The surface that this nanobody covers on its target, a DUF3240 domain-containing protein, is mostly helical, with neighbouring strands and a little loop completing it. It mixes aromatic and aliphatic side chains with acidic residues and lysines.

Target sequence: MAMHVVLIVEVEGLKSKEAFEKHLKKEGFMPILDEEFAYEGDTSTHLFSTRAFILEVTEKGLKKSGFNACKIMFQVGENPMEAYLYNLEKDIFEEVKL

Starting nanobody: EVQLVESGGGVVQPGGSLRLSCAASGFTFRYYEISWVRQAPGKGPEWVSSIGGLDLSTLYADSVKGRFTISRDNSKNTLYLQMNSLRPEDTALYYCARDVDYDPDGGFSGDLDHSSQGTLVTVSS

Predicted structure:
């Protein structure tokens, strides 16, 4: 079953938007027309695996560029919107309430 | 490349204990739910247990509840299965796997492309 994903990235200090977006595109997340730091894609796996993939891909993209802070929000299909803030000290995204 | 390597299998008497380990590499272990799946000789694969990445929630098949404990150490990229009160019907090849689709009744319908080679557990007098 395929589900649509919308990913919104709020980032500070991104050193190379090109490097970040190249990685996202490689992993199937395309920029949404006329929106900055908004991406869309499709998934054929379950919510938990898709969540892990989104977090992993975004983290890798951020690290390929360099960044100072990042919060993301995404929706997988009709599931509730989720938000994560990158914790630089722990080197991991952590869930936050919208 | 995604790699999962199991260890800790062996031969044990009924009522005994074993601890299985699964070393992960090639992916960001801490984000992914990881599962134990087993396959007895001549049978299809059976989901055993899962542990979430970020929330660390655990789930167990009814056949192992109260006897098996799943855990993970994200600093070592390692998944564990503590198996106590082992029975002959626990005899199987045990795999760890990512991206498993499972049924609470122990059903399994997942892609094993990212599964491990397995470690054999034999429970025998």
């Amino acid at each position: 079953m395929a589900m649509h994903v919308v990913l919104i990235v709020e980032v500070e200090g991104l050193k190379s938007k090109e490097a970040f977006e190249k990685h996202l595109k490689k992993e199937g997340f395309m920029p949404i027309l006329d929106e900055e730091f908004a991406y869309e894609g499709d998934t054929s796996t379950h919510l938990f695996s898709t969540r892990a993939f989104i977090l992993e891909v975004t983290e890798k993209g951020l690290k390929k560029s360099g960044f100072n802070a990042c919060k993301i929000m995404f929706q997988v299909g009709e599931n509730p919107m989720e938000a994560y803030l990158y914790n630089l000290e722990k080197d991991i995204f952590e869930e936050v309430k919208l | 490349e995604v790699q999962l390597v199991e260890s800790g299998g062996g031969v044990v008497q009924p009522g005994g204990s074993l601890r299985l380990s699964c070393a992960a590499s090639g992916f960001t272990f801490r984000y992914y739910e990881i599962s134990w799946v087993r396959q007895a000789p001549g049978k299809g694969p059976e989901w055993v247990s899962s542990i979430g990445g970020l929330d660390l929630s655990t789930l167990y098949a009814d056949s192992v509840k109260g006897r098996f404990t799943i855990s993970r150490d994200n600093s070592k990229n390692t998944l564990y299965l503590q198996m106590n009160s082992l029975r002959p019907e626990d005899t199987a090849l045990y795999y760890c796997a990512r991206d498993v689709d499972y049924d609470p009744d122990g059903g399994f319908s997942g892609d094993l492309d990212h599964s491990s080679q397995g470690t054999l557990v034999t429970v025998s007098s």

All structures and binding outcomes here come from computation, not experiment. Residues are numbered sequentially along each chain, rather than by an antibody scheme. Each step makes one mutation in the template, the best binder so far, and is compared with it.

## Step 1: R30K

With R30K, the nanobody is expected to be a stronger binder, and it becomes the template. Lysine does what arginine did on the target: it forms a salt bridge with E59, hydrogen-bonds to the D91 backbone and rests against I92. These matching contacts do not explain the gain.

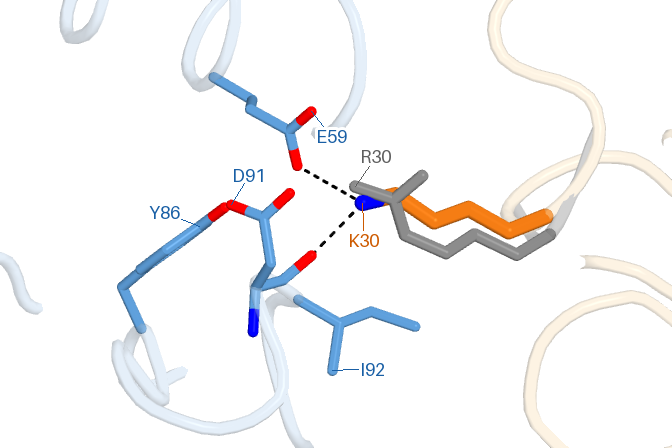
R30K, with the old side chain in gray, the new one in orange, and target E59, Y86, D91 and I92 in blue. Only one of the repeated predictions is pictured each time, with dashes for its possible hydrogen bonds; the description keeps to bonds found in a majority of the models.

## Step 2: Y31W

Y31W is expected to give a far weaker binder, so tyrosine stays. Y31 nestles among the target's helical A52, L55, E56 and E59 and strand residues I92 and F93, hydrogen-bonding to E59 and the F93 backbone. With tryptophan, no reliable binding arrangement emerges. Its larger ring system, which lacks a hydroxyl, probably cannot reproduce that fit.

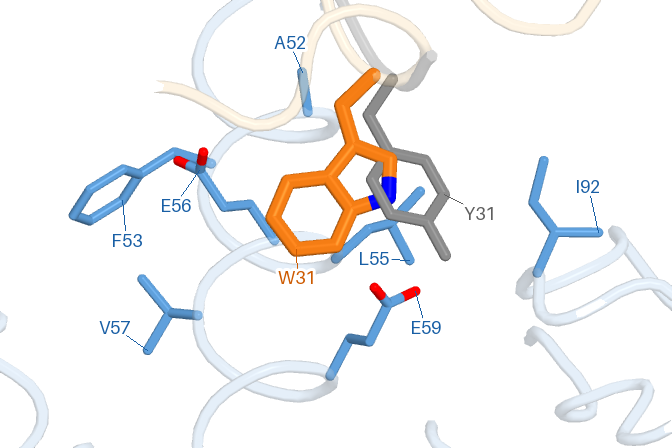
Y31W laid onto the earlier design's pose, near target A52, L55, E56, E59 and I92.

## Step 3: Y31N

A much weaker binder is expected from Y31N, which is dropped. The nanobody's placement becomes uncertain, leaving no trustworthy new contacts. Asparagine can form hydrogen bonds, but presumably lacks the reach and surface to span the target's helix and strand.

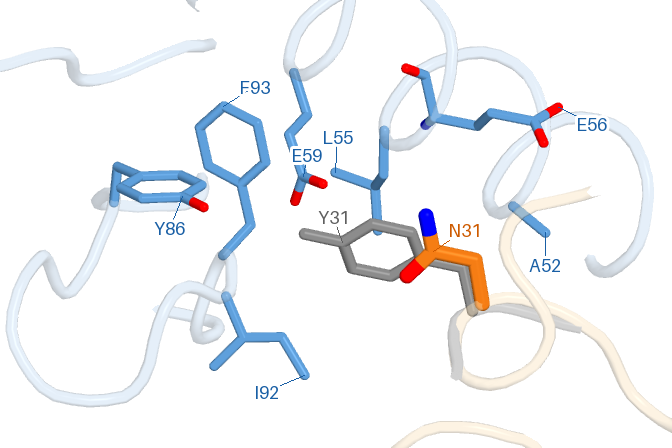
Y31N overlaid on the earlier pose, beside target L55, E59, I92 and F93.

## Step 4: Y31R

The Y31R variant is expected to be a far weaker binder and is set aside. Arginine might seem suited to target E56 and E59, yet the complex cannot be modelled with confidence. Opposite charge is apparently no substitute for tyrosine's shape.

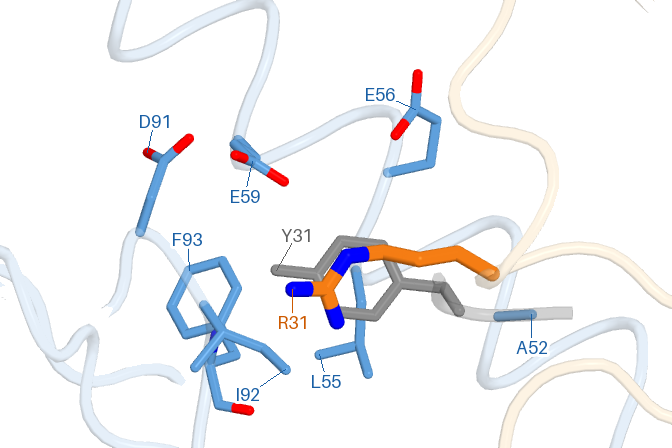
Y31R among target A52, L55, E56, E59 and F93.

## Step 5: D101Y

D101Y is expected to make a stronger binder and joins R30K in the template. Aspartate touched only H46, in a target loop, whereas tyrosine also lies against F48 and S49 in the adjoining helix. The broad ring likely suits this partly aromatic patch better than a short, charged side chain.

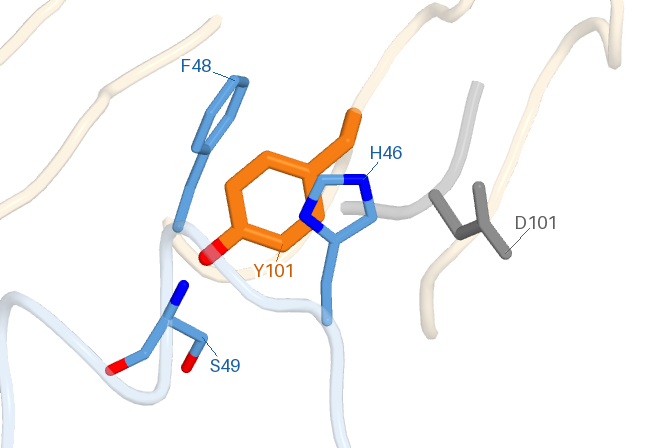
D101Y beside target H46, F48 and S49.

## Step 6: K30S

After K30S, a weaker binder is expected, so lysine remains. Serine gives up the bonds to target E59 and the D91 backbone, and only grazes target I92. Binder L54 also loses contact with target L55, and binder Y101 with target F48. Reduced packing may be the main cost of so small a side chain.

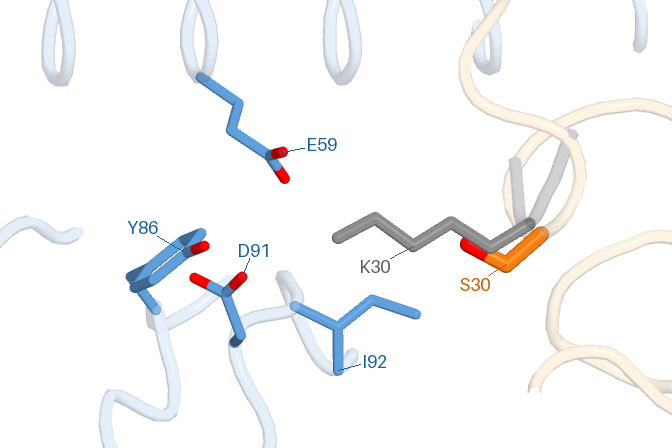
K30S with target E59, Y86, D91 and I92.

## Step 7: Y102L

The Y102L design is expected to be about as strong a binder as the template, which stays unchanged. Neither side chain makes lasting contact with the target, which probably explains the indifference.

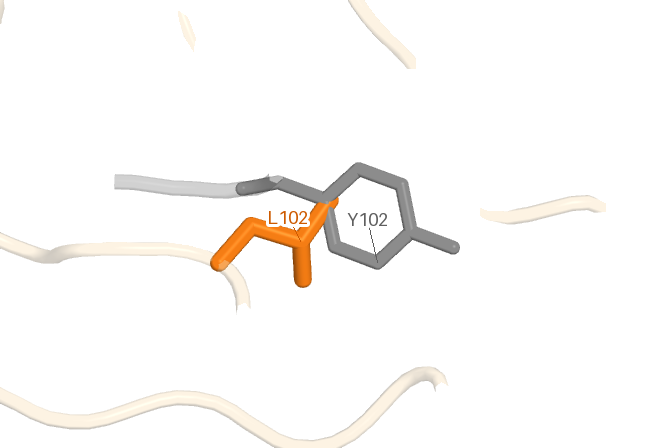
Y102L, with no target residue close enough to be drawn.

## Step 8: K30V

K30V leaves expected binding roughly unchanged and is not carried forward. Valine loses lysine's bonds to target E59 and D91, but still sits against target I92 and removes a positive charge from beside target K63. Binder L54 again parts from target L55.

Serine lost those same bonds and fared worse. The comparison suggests that covering I92 matters, while the salt bridge is dispensable, perhaps because repulsion from K63 offsets some of its value.

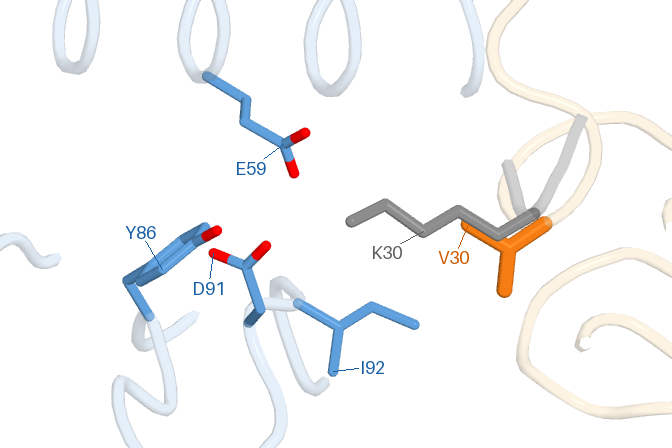
K30V near target E59, Y86, D91 and I92.

## Step 9: Y31L

The expectation for Y31L is a much weaker binder, and the template keeps tyrosine. No dependable model of the complex results. Leucine is hydrophobic, but offers neither a flat ring nor a hydroxyl for target E59 and the F93 backbone, and either absence could matter.

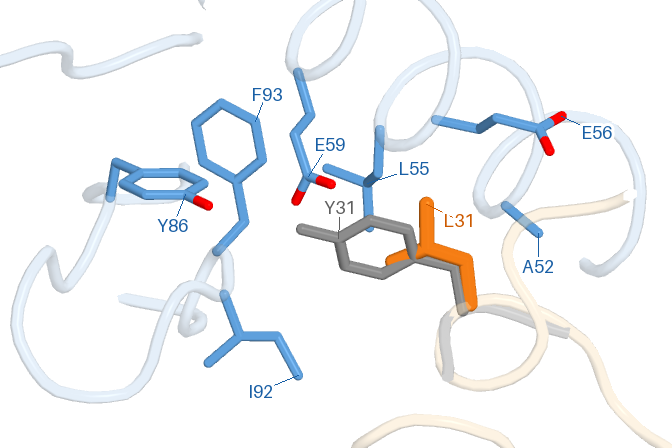
Y31L placed on the earlier pose, with target L55, E59, I92 and F93.

## Step 10: Y31I

Y31I is rejected, as it is expected to be a far weaker binder. Its position on the target is unresolved. Isoleucine branches closer to the backbone than leucine, but this different nonpolar shape seems no more able to replace tyrosine's packing and hydrogen bonds.

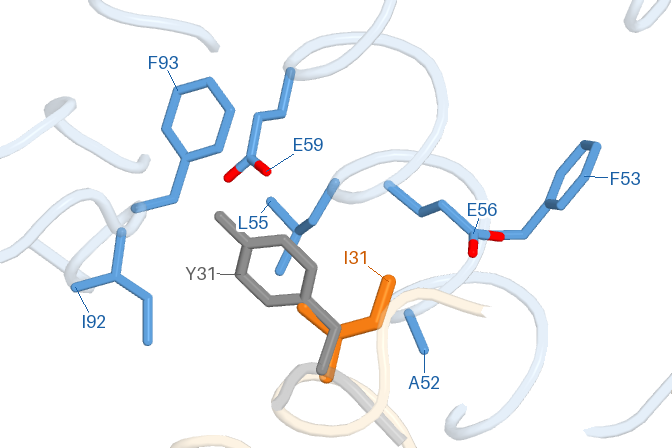
Y31I superimposed on the earlier pose, among target A52, L55, E56, E59 and I92.

## Step 11: F27E

With F27E, the design is expected to be a much weaker binder, so F27 stays. Phenylalanine only brushed target E56. Glutamate gains packing and a salt bridge with target K60, but brings negative charge near E56, and binder T28 loses both its hydrogen bonds to that residue. Repulsion and a disturbed binding loop plausibly outweigh the new bridge: a residue with little contact of its own may still support its neighbours.

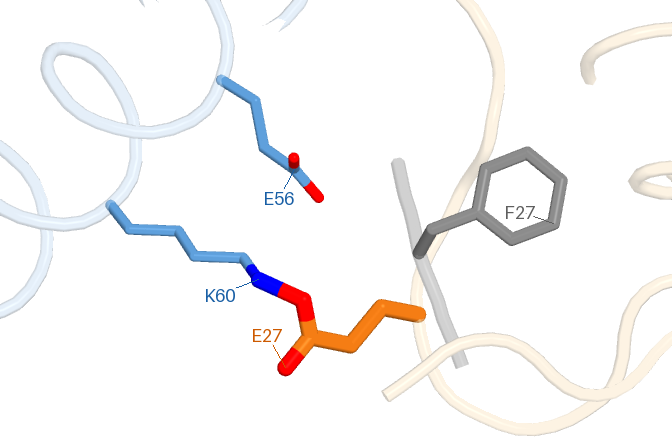
F27E beside target E56 and K60.

## Step 12: Y31W

Tried on the template that now carries Y101, Y31W is again expected to be a far weaker binder and is discarded. There is still no convincing placement. The added contacts at binder position 101 apparently cannot make up for those of Y31.

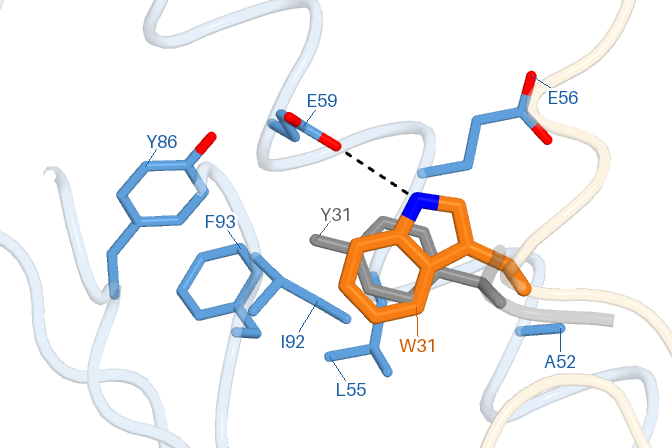
Y31W with target L55, E56, E59, Y86, I92 and F93.

## Step 13: T28R

T28R is expected to yield a weaker binder and is not kept. Threonine lies against target E56 and hydrogen-bonds to it through both backbone and side chain. Arginine loses the side-chain bond, while gaining salt bridges to target E59 and D91 and a hydrogen bond to the D91 backbone, close to the like-charged target K63.

Meanwhile, binder K30 loses its own bonds to E59 and D91. Arginine thus seems largely to take over a neighbour's partners, at the price of a hydrogen bond to E56.

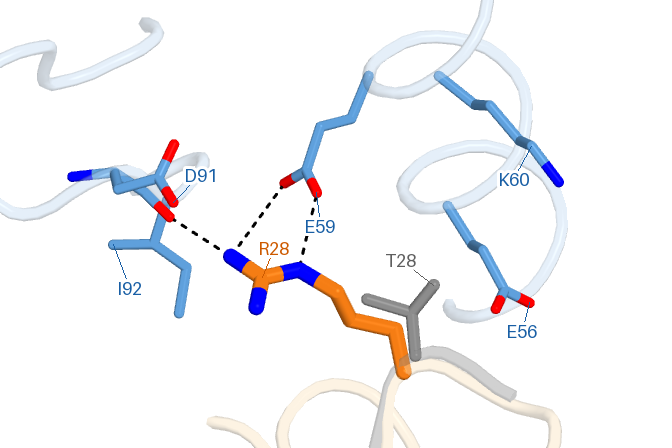
T28R near target E56, E59, K60, D91 and I92.

## Step 14: G52R

A stronger binder is expected from G52R, which enters the template. Glycine had no stable contact, whereas arginine reaches target F48, and binder K30 gains a salt bridge with target D91. Arginine's long chain and flat, charged tip often pair well with aromatic rings, so the benefit may come from covering F48, from the added bridge, or from both.

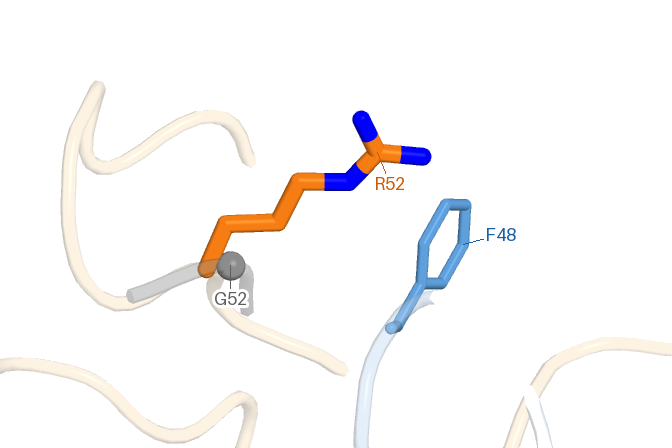
G52R next to target F48.

## Step 15: L54W

The L54W variant is expected to be a weaker binder, and leucine is retained. Leucine fits against a hydrophobic cluster of target L55, Y84 and I92, while tryptophan meets target R51 instead. It is probably too bulky for the cluster, and its new contact appears a poor exchange.

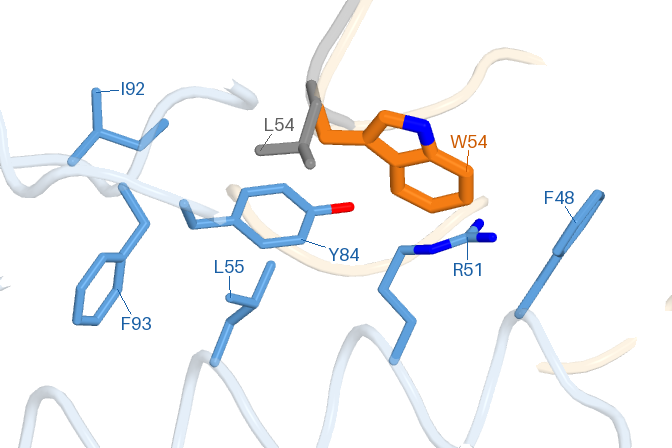
L54W with target R51, L55, Y84 and I92.

## Step 16: Y31M

For Y31M, a far weaker binder is expected, leaving the template as it is. The modelled complex is too uncertain to read contacts from. Methionine can bend to fit many pockets, but like the other replacements it lacks the hydroxyl-bearing ring that this site seems to require.

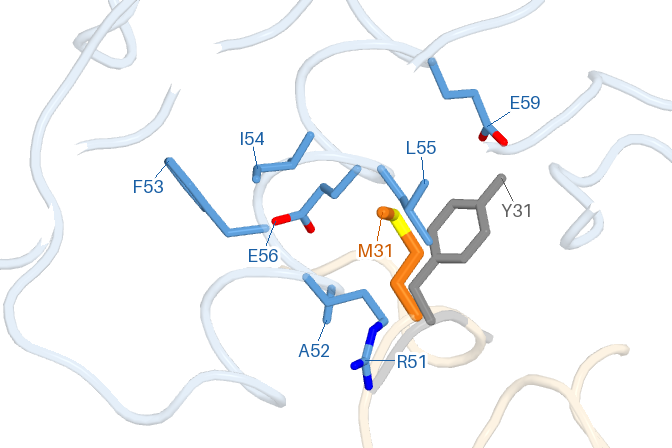
Y31M laid over the earlier pose, near target A52, L55, E56 and E59.

## Step 17: Y32R

Y32R is expected to produce a much weaker binder and is dropped. Tyrosine leans on target A52 and E56 and hydrogen-bonds to the latter. Arginine keeps the A52 contact, forms a salt bridge with E56 and hydrogen-bonds to target S49.

That looks attractive locally, but binder Y31 stops packing against target E59, binder L54 leaves target I92, and binder Y101 trades a hydrogen bond to S49 for simple contact. The harm likely comes from unsettling these surrounding interactions.

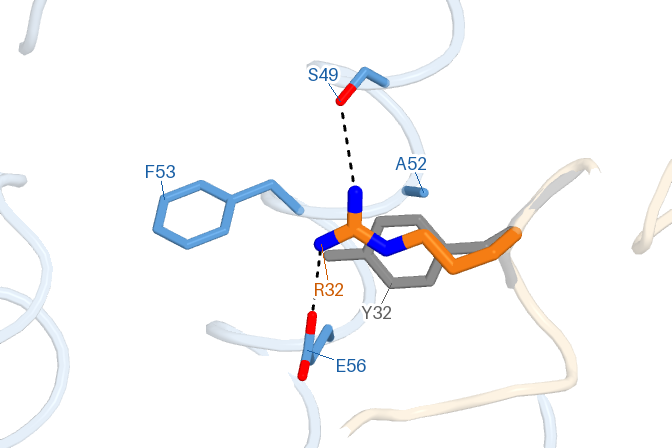
Y32R beside target S49, A52, F53 and E56.

## Step 18: T28H

With T28H, the nanobody is expected to be a weaker binder, so threonine stays. Histidine preserves the packing and backbone hydrogen bond with target E56, but not the side-chain bond. Arginine lost the same bond, which points to threonine's hydroxyl as the useful feature.

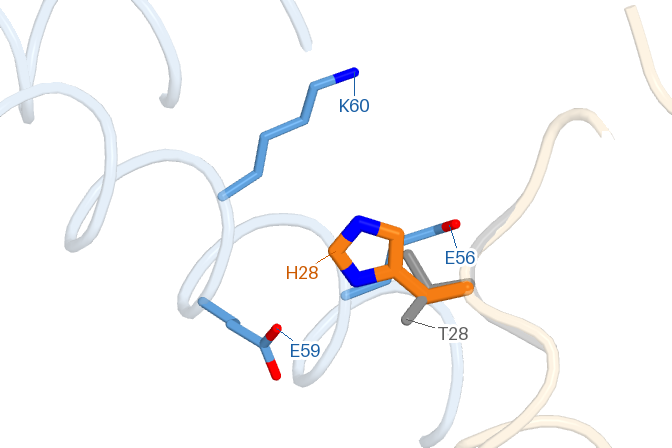
T28H near target E56, E59 and K60.

## The resulting design

The best design carries R30K, D101Y and G52R. It is expected to be a far stronger binder than the starting nanobody, and its interface is predicted with confidence.

Final sequence: EVQLVESGGGVVQPGGSLRLSCAASGFTFKYYEISWVRQAPGKGPEWVSSIRGLDLSTLYADSVKGRFTISRDNSKNTLYLQMNSLRPEDTALYYCARDVYYDPDGGFSGDLDHSSQGTLVTVSS

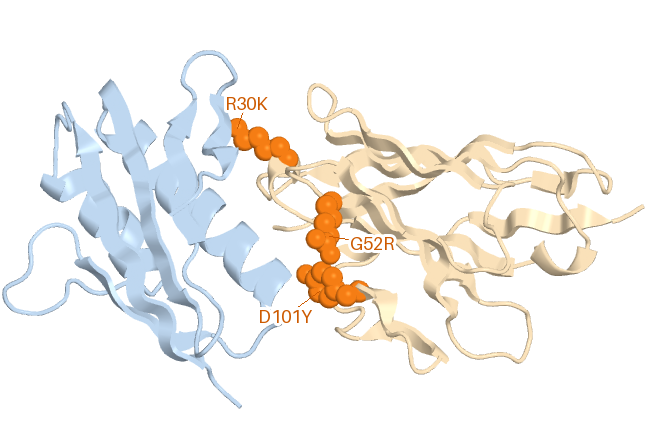
The whole final complex, with the target pale blue, the binder pale orange and the side chains changed by R30K, G52R and D101Y as orange spheres.

## What this target wants

Above all, the predictions favor tyrosine at binder position 31, spanning the target's helix and strand and bonding to its E59 and F93 backbone. Beside it, they favor T28 and Y32, whose neutral hydroxyls hold target E56. Binder position 30 does best with lysine or valine covering target I92, and position 54 with leucine against target L55, Y84 and I92. Around target F48, larger side chains are preferred to the starting ones: tyrosine at binder position 101 and arginine at 52. Binder D99 hydrogen-bonds to target S49 nearby, though its importance is untested.

On the binder, the predictions argue against replacing Y31, shrinking position 30 to serine, enlarging position 54 to tryptophan or putting an acid at position 27. They also disfavor arginine at 28 or 32, where new salt bridges come at the expense of contacts the binder already makes.